# Editing a nanobody against a Burkholderia TPR repeat-containing protein

The starting design is a nanobody (VHH) modelled against a helical surface of a TPR repeat-containing protein from Burkholderia. Every structure and binding effect described here is computed, and none is measured.

Target sequence: MKLDPANRLALEATGIAAIRRNRPDAAVGIFEGMNRAYPDDAHVIANLAVAYRRTGRIDDAMQLYRRVKTLNPPLAQWLYDEELEGVATP

Starting nanobody: QVQLVESGGGMVQPGGSLRLSCAASGFTFGNYSMSWVRRAPGKGPEWVSYIRGNGGSTIYADSVKGRFTISRDNAKNTLYLQMNSLKPEDTALYYCARYDRGRPGSLDYWGQGTQVTVSS

The two are predicted to dock like this:
């Protein structure tokens, strides 16, 4: 079942709030569900990458970063600069 | 209040150069990544270039690579775009834009824009 736009925005807000409240495990669940519904939405993928990084799943986060890089280069650069630098490379 | 004010636009012939400036106020400028975005007549916004808050990372749209250089002076709270080898296709209203720290990869503030017109 496809989510309508209002439900997508509400789920996104809920997942971001979970990250802000230092509950990245909850954010993973939300954004994994959104990624299944919107598999090529670069912002959904980037949010999931943030949640993965914050739960210690660095390789998963880097895999998603590479997908974002092909879809939305400035979003990918932002994601690397703000979340992934220093945790994923030697 | 966050303010971004672009300047430096104008009319120039193909092959010419312009340097755009963006004066920032109302926030700690060096903490925020920034982009230049342009809007050509009758078209939607097109991302041009990105720079990290500390200046350590820059990237460019393929259409401007090698011709445009983004830079910032955090001591002067100013973002720049040096535009060389300008083409008629570069004609657009150019905005500087700030990345939101609360929503990943989202631009939250834009200036009024400065017009660049490239024609023979």

Numbering runs sequentially along each chain, not by an antibody scheme.

In the binder's CDR2, Tyr50, Arg52 and Ser57 all meet target Asp81, and Arg52 also reaches target Glu85. Nearby, binder Ile59 rests on target Pro73, Pro74 and Gln77, and the binder's framework Trp47 also touches that Pro74. In CDR3, Tyr99 and Pro104 lie against target Trp78, Arg101 pairs with target Glu82, and the Gly102 backbone hydrogen-bonds to target Arg20.

Each mutant carries one binder edit and is compared with its parent, the best design so far.

## Glutamate in place of Asp100

Carrying glutamate in place of Asp100, the nanobody is predicted to bind much like its parent, which stays. In CDR3, the aspartate only grazes target Trp78, while the longer glutamate forms a salt bridge with target Arg20. The loop gains some packing, but binder Gly102 loses its hydrogen bond to that arginine, so the changes may cancel.

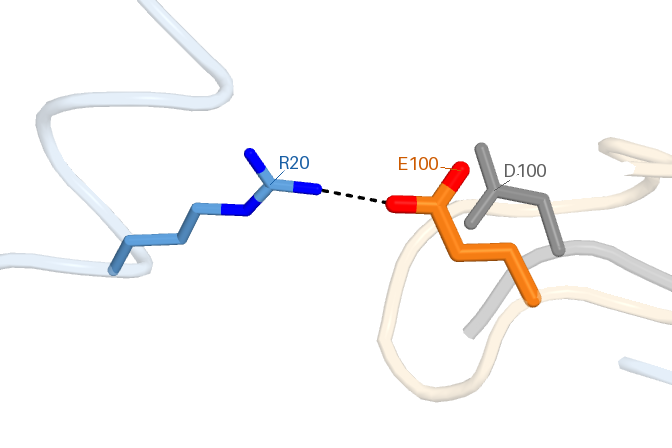
Glutamate (orange) in place of Asp100 (gray), with target Arg20 (blue). The close-ups each come from a single predicted structure, whose polar contacts are dashed; the text counts only contacts that most of the models share.

## Serine in place of Asp100

When you put serine in place of Asp100, predicted affinity rises, and this mutant becomes the parent. Serine, like aspartate, just brushes target Trp78, so the contacts do not explain the gain. A small, uncharged side chain may simply suit the loop.

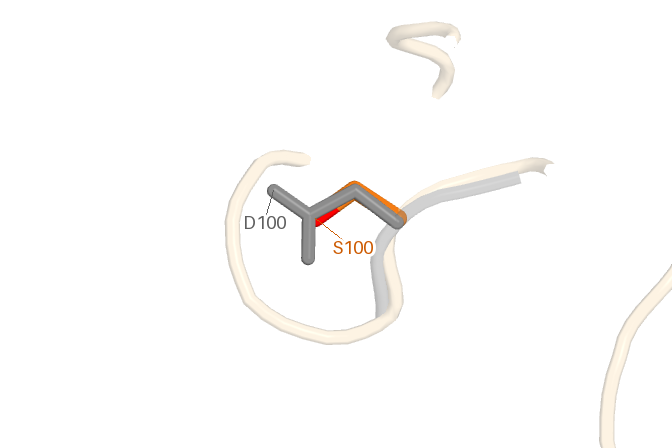
Serine in place of Asp100, with no target residue near enough to draw.

## Methionine in place of Tyr50

Taken on its own, methionine in place of Tyr50 is predicted to disfavor binding strongly. The CDR2 tyrosine lies against target Gln77 and Trp78 and hydrogen-bonds to Asp81. The mutant cannot be placed reliably, plausibly because methionine offers neither the flat ring nor the hydroxyl.

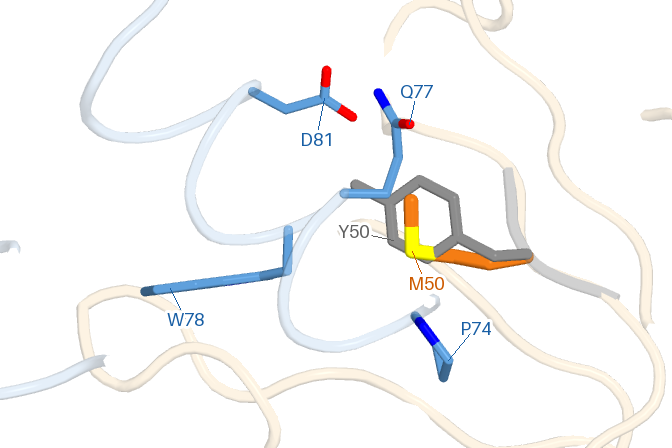
Methionine in place of Tyr50, overlaid on the parent's pose, with target Pro74, Gln77, Trp78 and Asp81.

## Threonine in place of Ile59

The mutant with threonine in place of Ile59 is computed to bind far less strongly than the parent. Isoleucine covers target Pro73, Pro74 and Gln77, whereas the mutant has no dependable pose. Smaller, more polar threonine is probably a poor partner for the nonpolar proline rings.

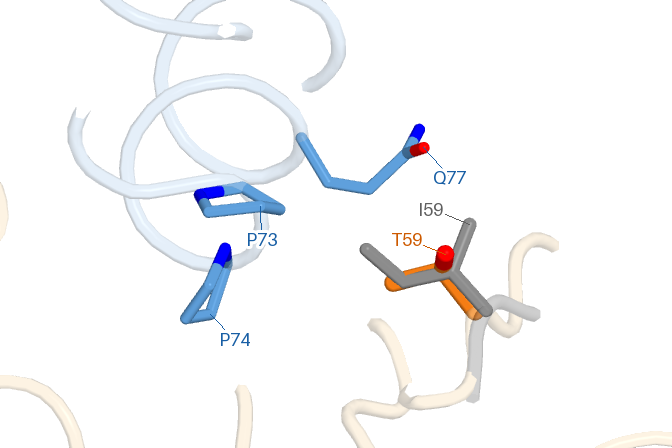
Threonine in place of Ile59, with target Pro73, Pro74 and Gln77.

## Arginine in place of Ser57

Where arginine stands in place of Ser57, modelled affinity slips. Serine touches target Gln77 and hydrogen-bonds to Asp81. Arginine spreads over target Gln77, Tyr80 and Asp81, with salt bridges to Asp81 and Glu85. Binder Arg52 already engages both acids, so a second positive charge may compete more than it contributes.

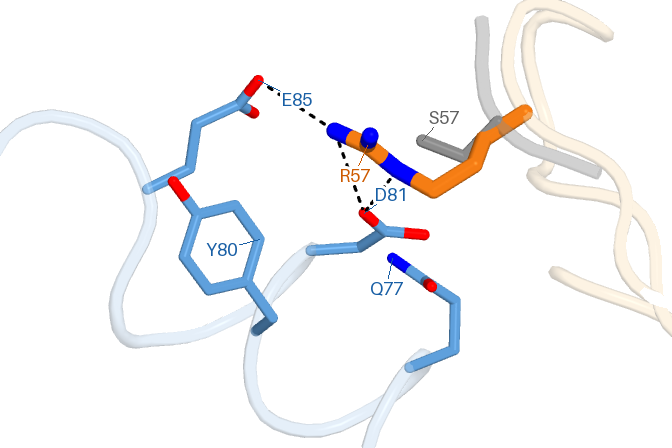
Arginine in place of Ser57, with target Gln77, Tyr80, Asp81 and Glu85.

## Asparagine in place of Arg52

For asparagine in place of Arg52, the prediction is a worse binder. The arginine forms salt bridges with target Asp81 and Glu85 and hydrogen-bonds to the Asp81 backbone. Short, neutral asparagine merely leans on that aspartate, which suggests that this acidic patch rewards reach and positive charge.

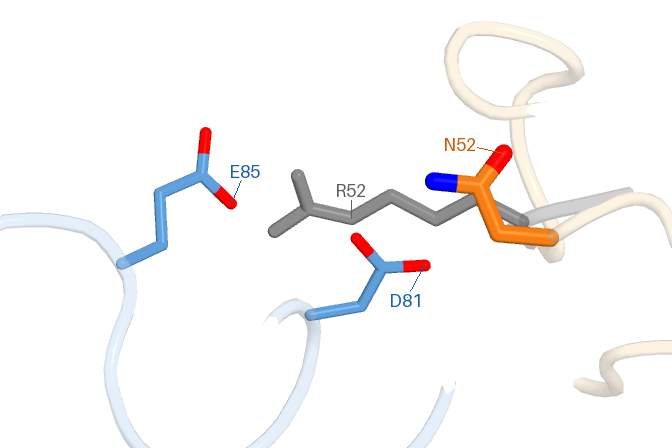
Asparagine in place of Arg52, with target Asp81 and Glu85.

## Methionine in place of Ser100

Carrying methionine in place of Ser100, the nanobody is expected to bind more weakly than the parent. Both residues only skim target Trp78. Binder Gly102 loses its bond to target Arg20, and binder Pro104 trades target Ile16 for Asn47, so the added bulk seems to shift CDR3 without making a useful contact itself.

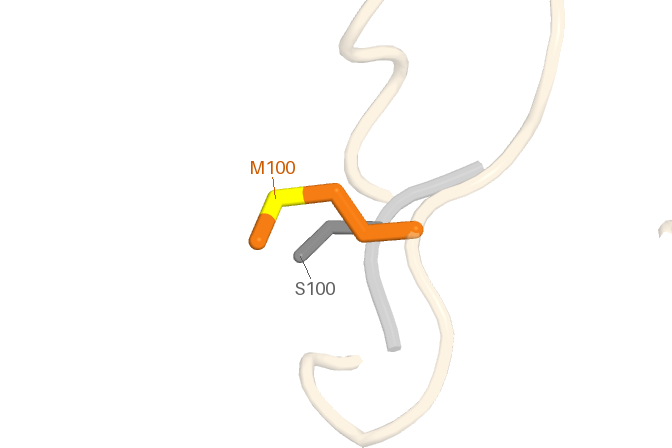
Methionine in place of Ser100, with no target residue near enough to draw.

## Tryptophan in place of Arg103

When you put tryptophan in place of Arg103, predicted affinity falls. This CDR3 arginine forms a salt bridge with target Glu12. Tryptophan instead lies against target Ile16, Ile19, Phe31, Asn47, Val50 and Trp78, with a backbone hydrogen bond to Arg20.

Other contacts shift too: binder Trp47 and Ser100 gain some, while binder Gly102 releases target Arg20 and binder Pro104 leaves target Trp78. The broad new packing apparently does not repay the lost charge pair and the rearrangement.

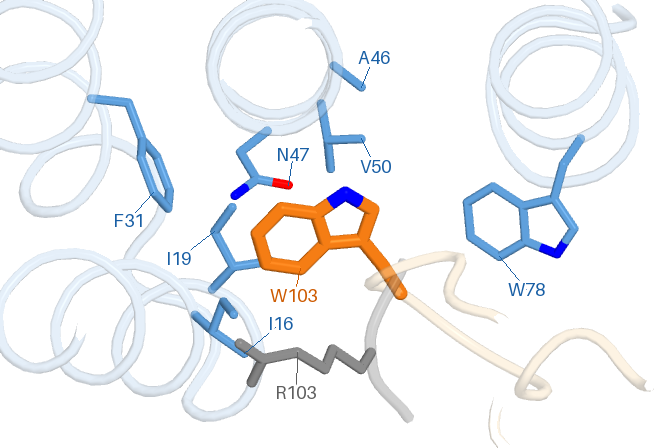
Tryptophan in place of Arg103, the parent overlaid on the new pose, with target residues including Ile16, Ile19, Phe31 and Trp78.

## Valine in place of Ile59

Taken on its own, valine in place of Ile59 is predicted to disfavor binding. One carbon shorter than isoleucine, it keeps target Gln77 but loses Pro73 and Pro74. The penalty is milder than with similarly sized threonine, suggesting that both length and nonpolar character matter here.

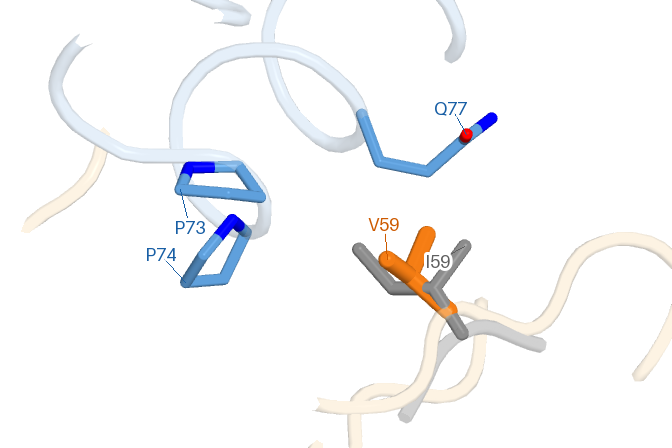
Valine in place of Ile59, with target Pro73, Pro74 and Gln77.

## Leucine in place of Tyr99

The mutant with leucine in place of Tyr99 is computed to bind far more weakly than the parent. The CDR3 tyrosine rests against target Trp78, and with leucine no trustworthy pose emerges. A branched aliphatic group may be a poor substitute for an aromatic ring beside the indole.

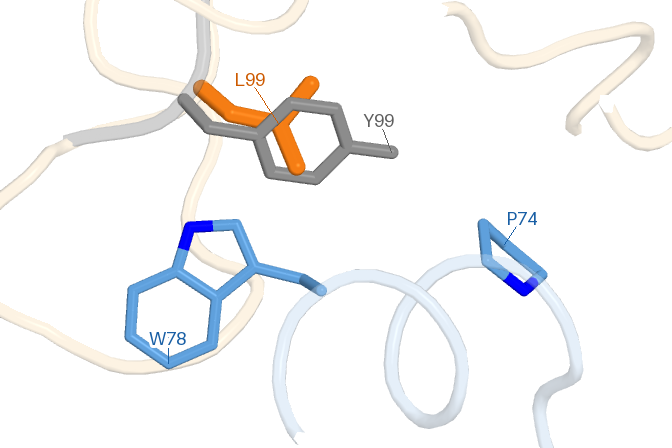
Leucine in place of Tyr99, with target Pro74 and Trp78.

## Glutamine in place of Arg101

Where glutamine stands in place of Arg101, modelled affinity is preserved, and the parent stays. Though paired with target Glu82 in the starting design, this CDR3 arginine hardly reaches it in the parent. Glutamine makes no lasting target contact, so the pairing seems to contribute little.

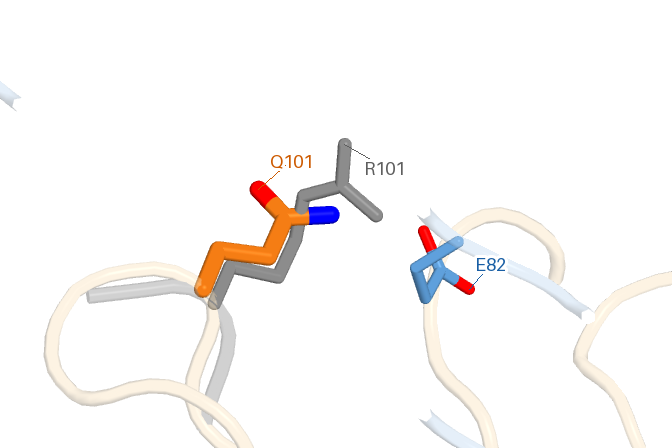
Glutamine in place of Arg101, with target Glu82.

## Leucine in place of Arg52

For leucine in place of Arg52, the prediction is a far worse binder. Leucine cannot reproduce the salt bridges to target Asp81 and Glu85, and the mutant's placement is uncertain. It fares worse than asparagine, perhaps because it sets a wholly nonpolar side chain beside the carboxylates.

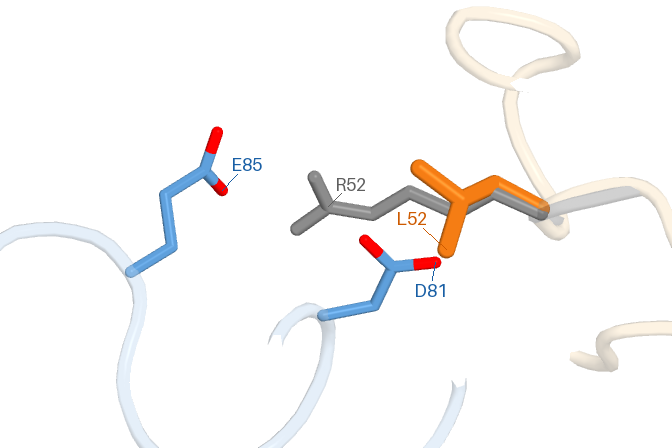
Leucine in place of Arg52, overlaid on the parent's pose, with target Asp81 and Glu85.

## Tryptophan in place of Gly105

Carrying tryptophan in place of Gly105, the nanobody is expected to bind far more weakly than the parent. This CDR3 glycine lightly touches target His43, Leu75 and Trp78. The mutant yields no reliable complex, possibly because the loop passes too close to the target to fit a side chain.

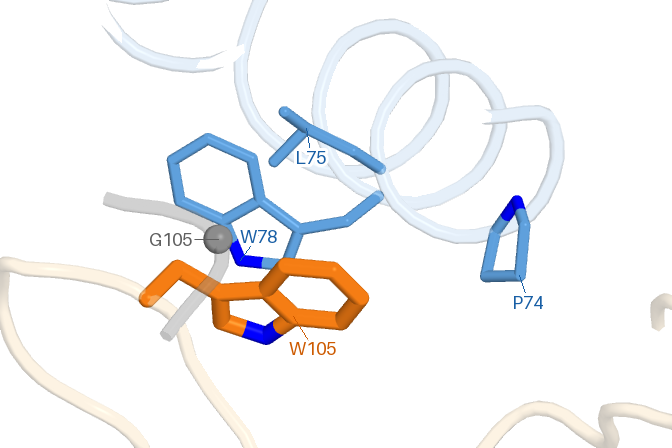
Tryptophan in place of Gly105, with target Pro74, Leu75 and Trp78.

## Arginine in place of Ser106

When you put arginine in place of Ser106, predicted affinity rises, and the edit joins Ser100 in the parent. The CDR3 serine scarcely meets target His43. Arginine lies against that histidine and forms a salt bridge with target Glu12. These gains appear to outweigh any repulsion from target Arg8, which is now close by.

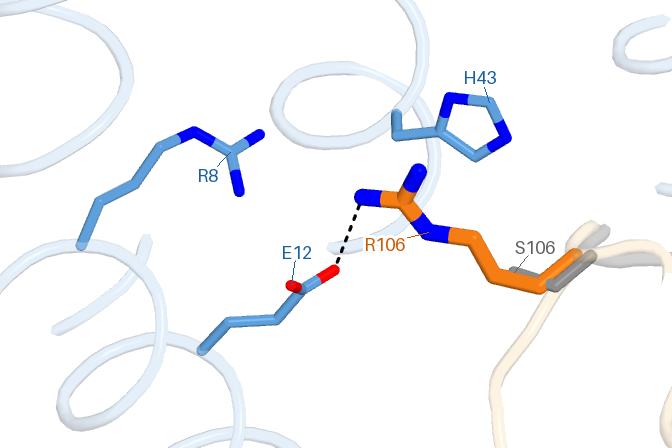
Arginine in place of Ser106, with target Arg8, Glu12 and His43.

## Aspartate in place of Gly105

Taken on its own, aspartate in place of Gly105 is predicted to disfavor binding strongly. In the current parent, the glycine backbone hydrogen-bonds to target His43, while the mutant has no convincing pose. Residues as different as aspartate and tryptophan both fare badly, which points to tight space or a backbone shape that needs glycine.

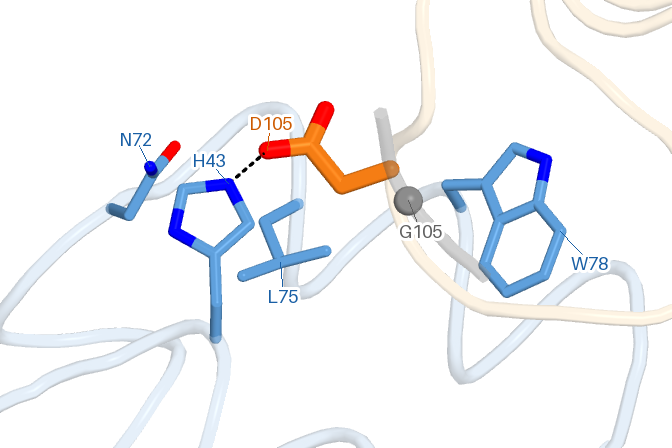
Aspartate in place of Gly105, with target His43, Asn72, Leu75 and Trp78.

## Methionine in place of Tyr99

The mutant with methionine in place of Tyr99 is computed to bind far less strongly than the parent. Methionine still touches target Trp78, as tyrosine does, so contact alone does not explain the drop. Together with the leucine result, it suggests that tyrosine's ring supplies something beyond hydrophobicity.

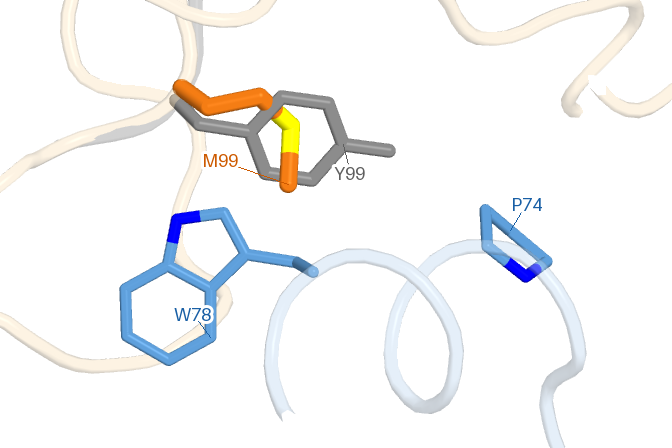
Methionine in place of Tyr99, with target Pro74 and Trp78.

## Asparagine in place of Arg106

Where asparagine stands in place of Arg106, modelled affinity slips. Asparagine hydrogen-bonds to target His43 and removes the like charge beside target Arg8, but it gives up the salt bridge with target Glu12. As with serine, a short neutral side chain seems to offer less here than a long cation.

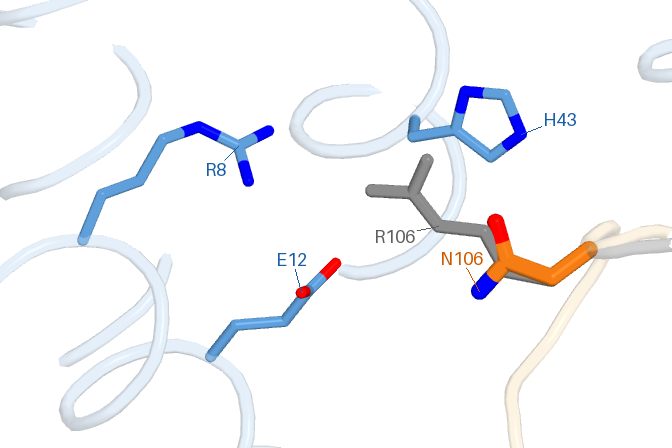
Asparagine in place of Arg106, with target Arg8, Glu12 and His43.

## Tyrosine in place of Arg103

For tyrosine in place of Arg103, the prediction is a worse binder. The salt bridge with target Glu12 gives way to nonpolar contact with target Ile16. Both aromatic replacements lose ground, so the charge probably matters even when binder Arg106 shares the same glutamate.

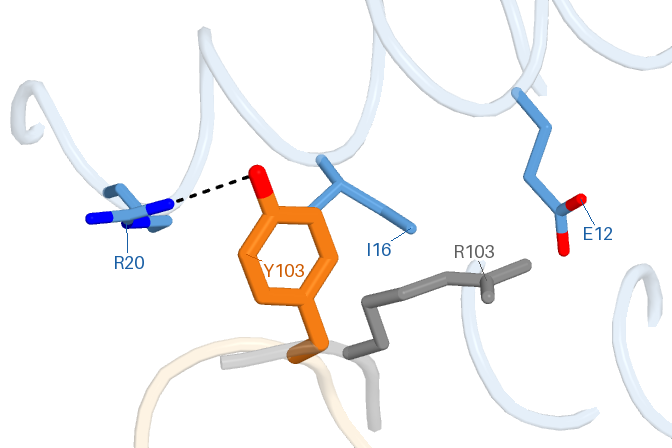
Tyrosine in place of Arg103, with target Glu12, Ile16 and Arg20.

## Leucine in place of Pro104

Carrying leucine in place of Pro104, the nanobody is predicted to bind more strongly than the parent, and this CDR3 edit is kept. Both residues sit against target Ile16 and Trp78, and binder Gly105 loses its hydrogen bond to target His43, so the contacts leave the gain unexplained. Leucine may fill this nonpolar patch more fully, or free the backbone from proline's constraint.

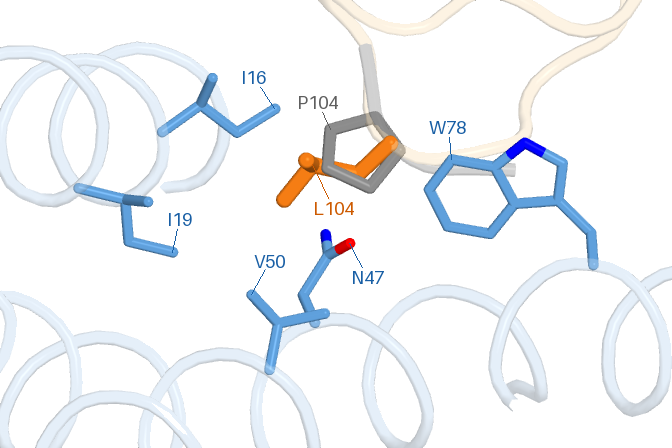
Leucine in place of Pro104, with target Ile16, Ile19, Asn47, Val50 and Trp78.

## The final design

The best design carries serine in place of Asp100, leucine in place of Pro104 and arginine in place of Ser106. Its predicted binding is far better than that of the starting design, and its interface is modelled with confidence.

Final nanobody: QVQLVESGGGMVQPGGSLRLSCAASGFTFGNYSMSWVRRAPGKGPEWVSYIRGNGGSTIYADSVKGRFTISRDNAKNTLYLQMNSLKPEDTALYYCARYSRGRLGRLDYWGQGTQVTVSS

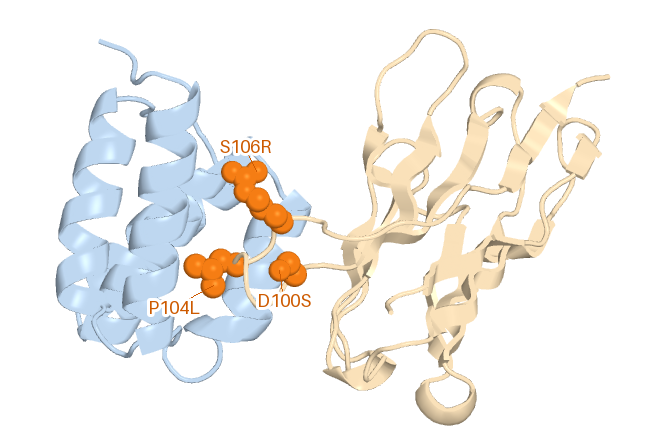
The final complex, with the target pale blue, the binder pale orange and its edited Ser100, Leu104 and Arg106 side chains as orange spheres.

## What this target wants from a binder

The predictions favor aromatic and nonpolar packing around target Trp78, supplied by binder Tyr50, Tyr99 and Leu104, with binder Ile59 covering the neighboring target Pro73 and Gln77. They also favor long, positive side chains at two acidic sites: binder Arg52 at target Asp81 and Glu85, and binder Arg106 at target Glu12. Binder Arg103 is preferred over the aromatics tried, although its salt bridge is not among the final contacts.

Elsewhere on the binder, small residues do best, with serine at 57 and 100 and glycine at 105, while position 101 tolerates glutamine. The largest predicted losses come from replacing Tyr50 or Tyr99 with a nonaromatic residue, making position 52 nonpolar or position 59 small and polar, and adding a side chain at 105. Avoid adding bulk merely to gain contacts, too: arginine at 57 and tryptophan at 103 each touch more of the target, yet both are predicted to bind less well.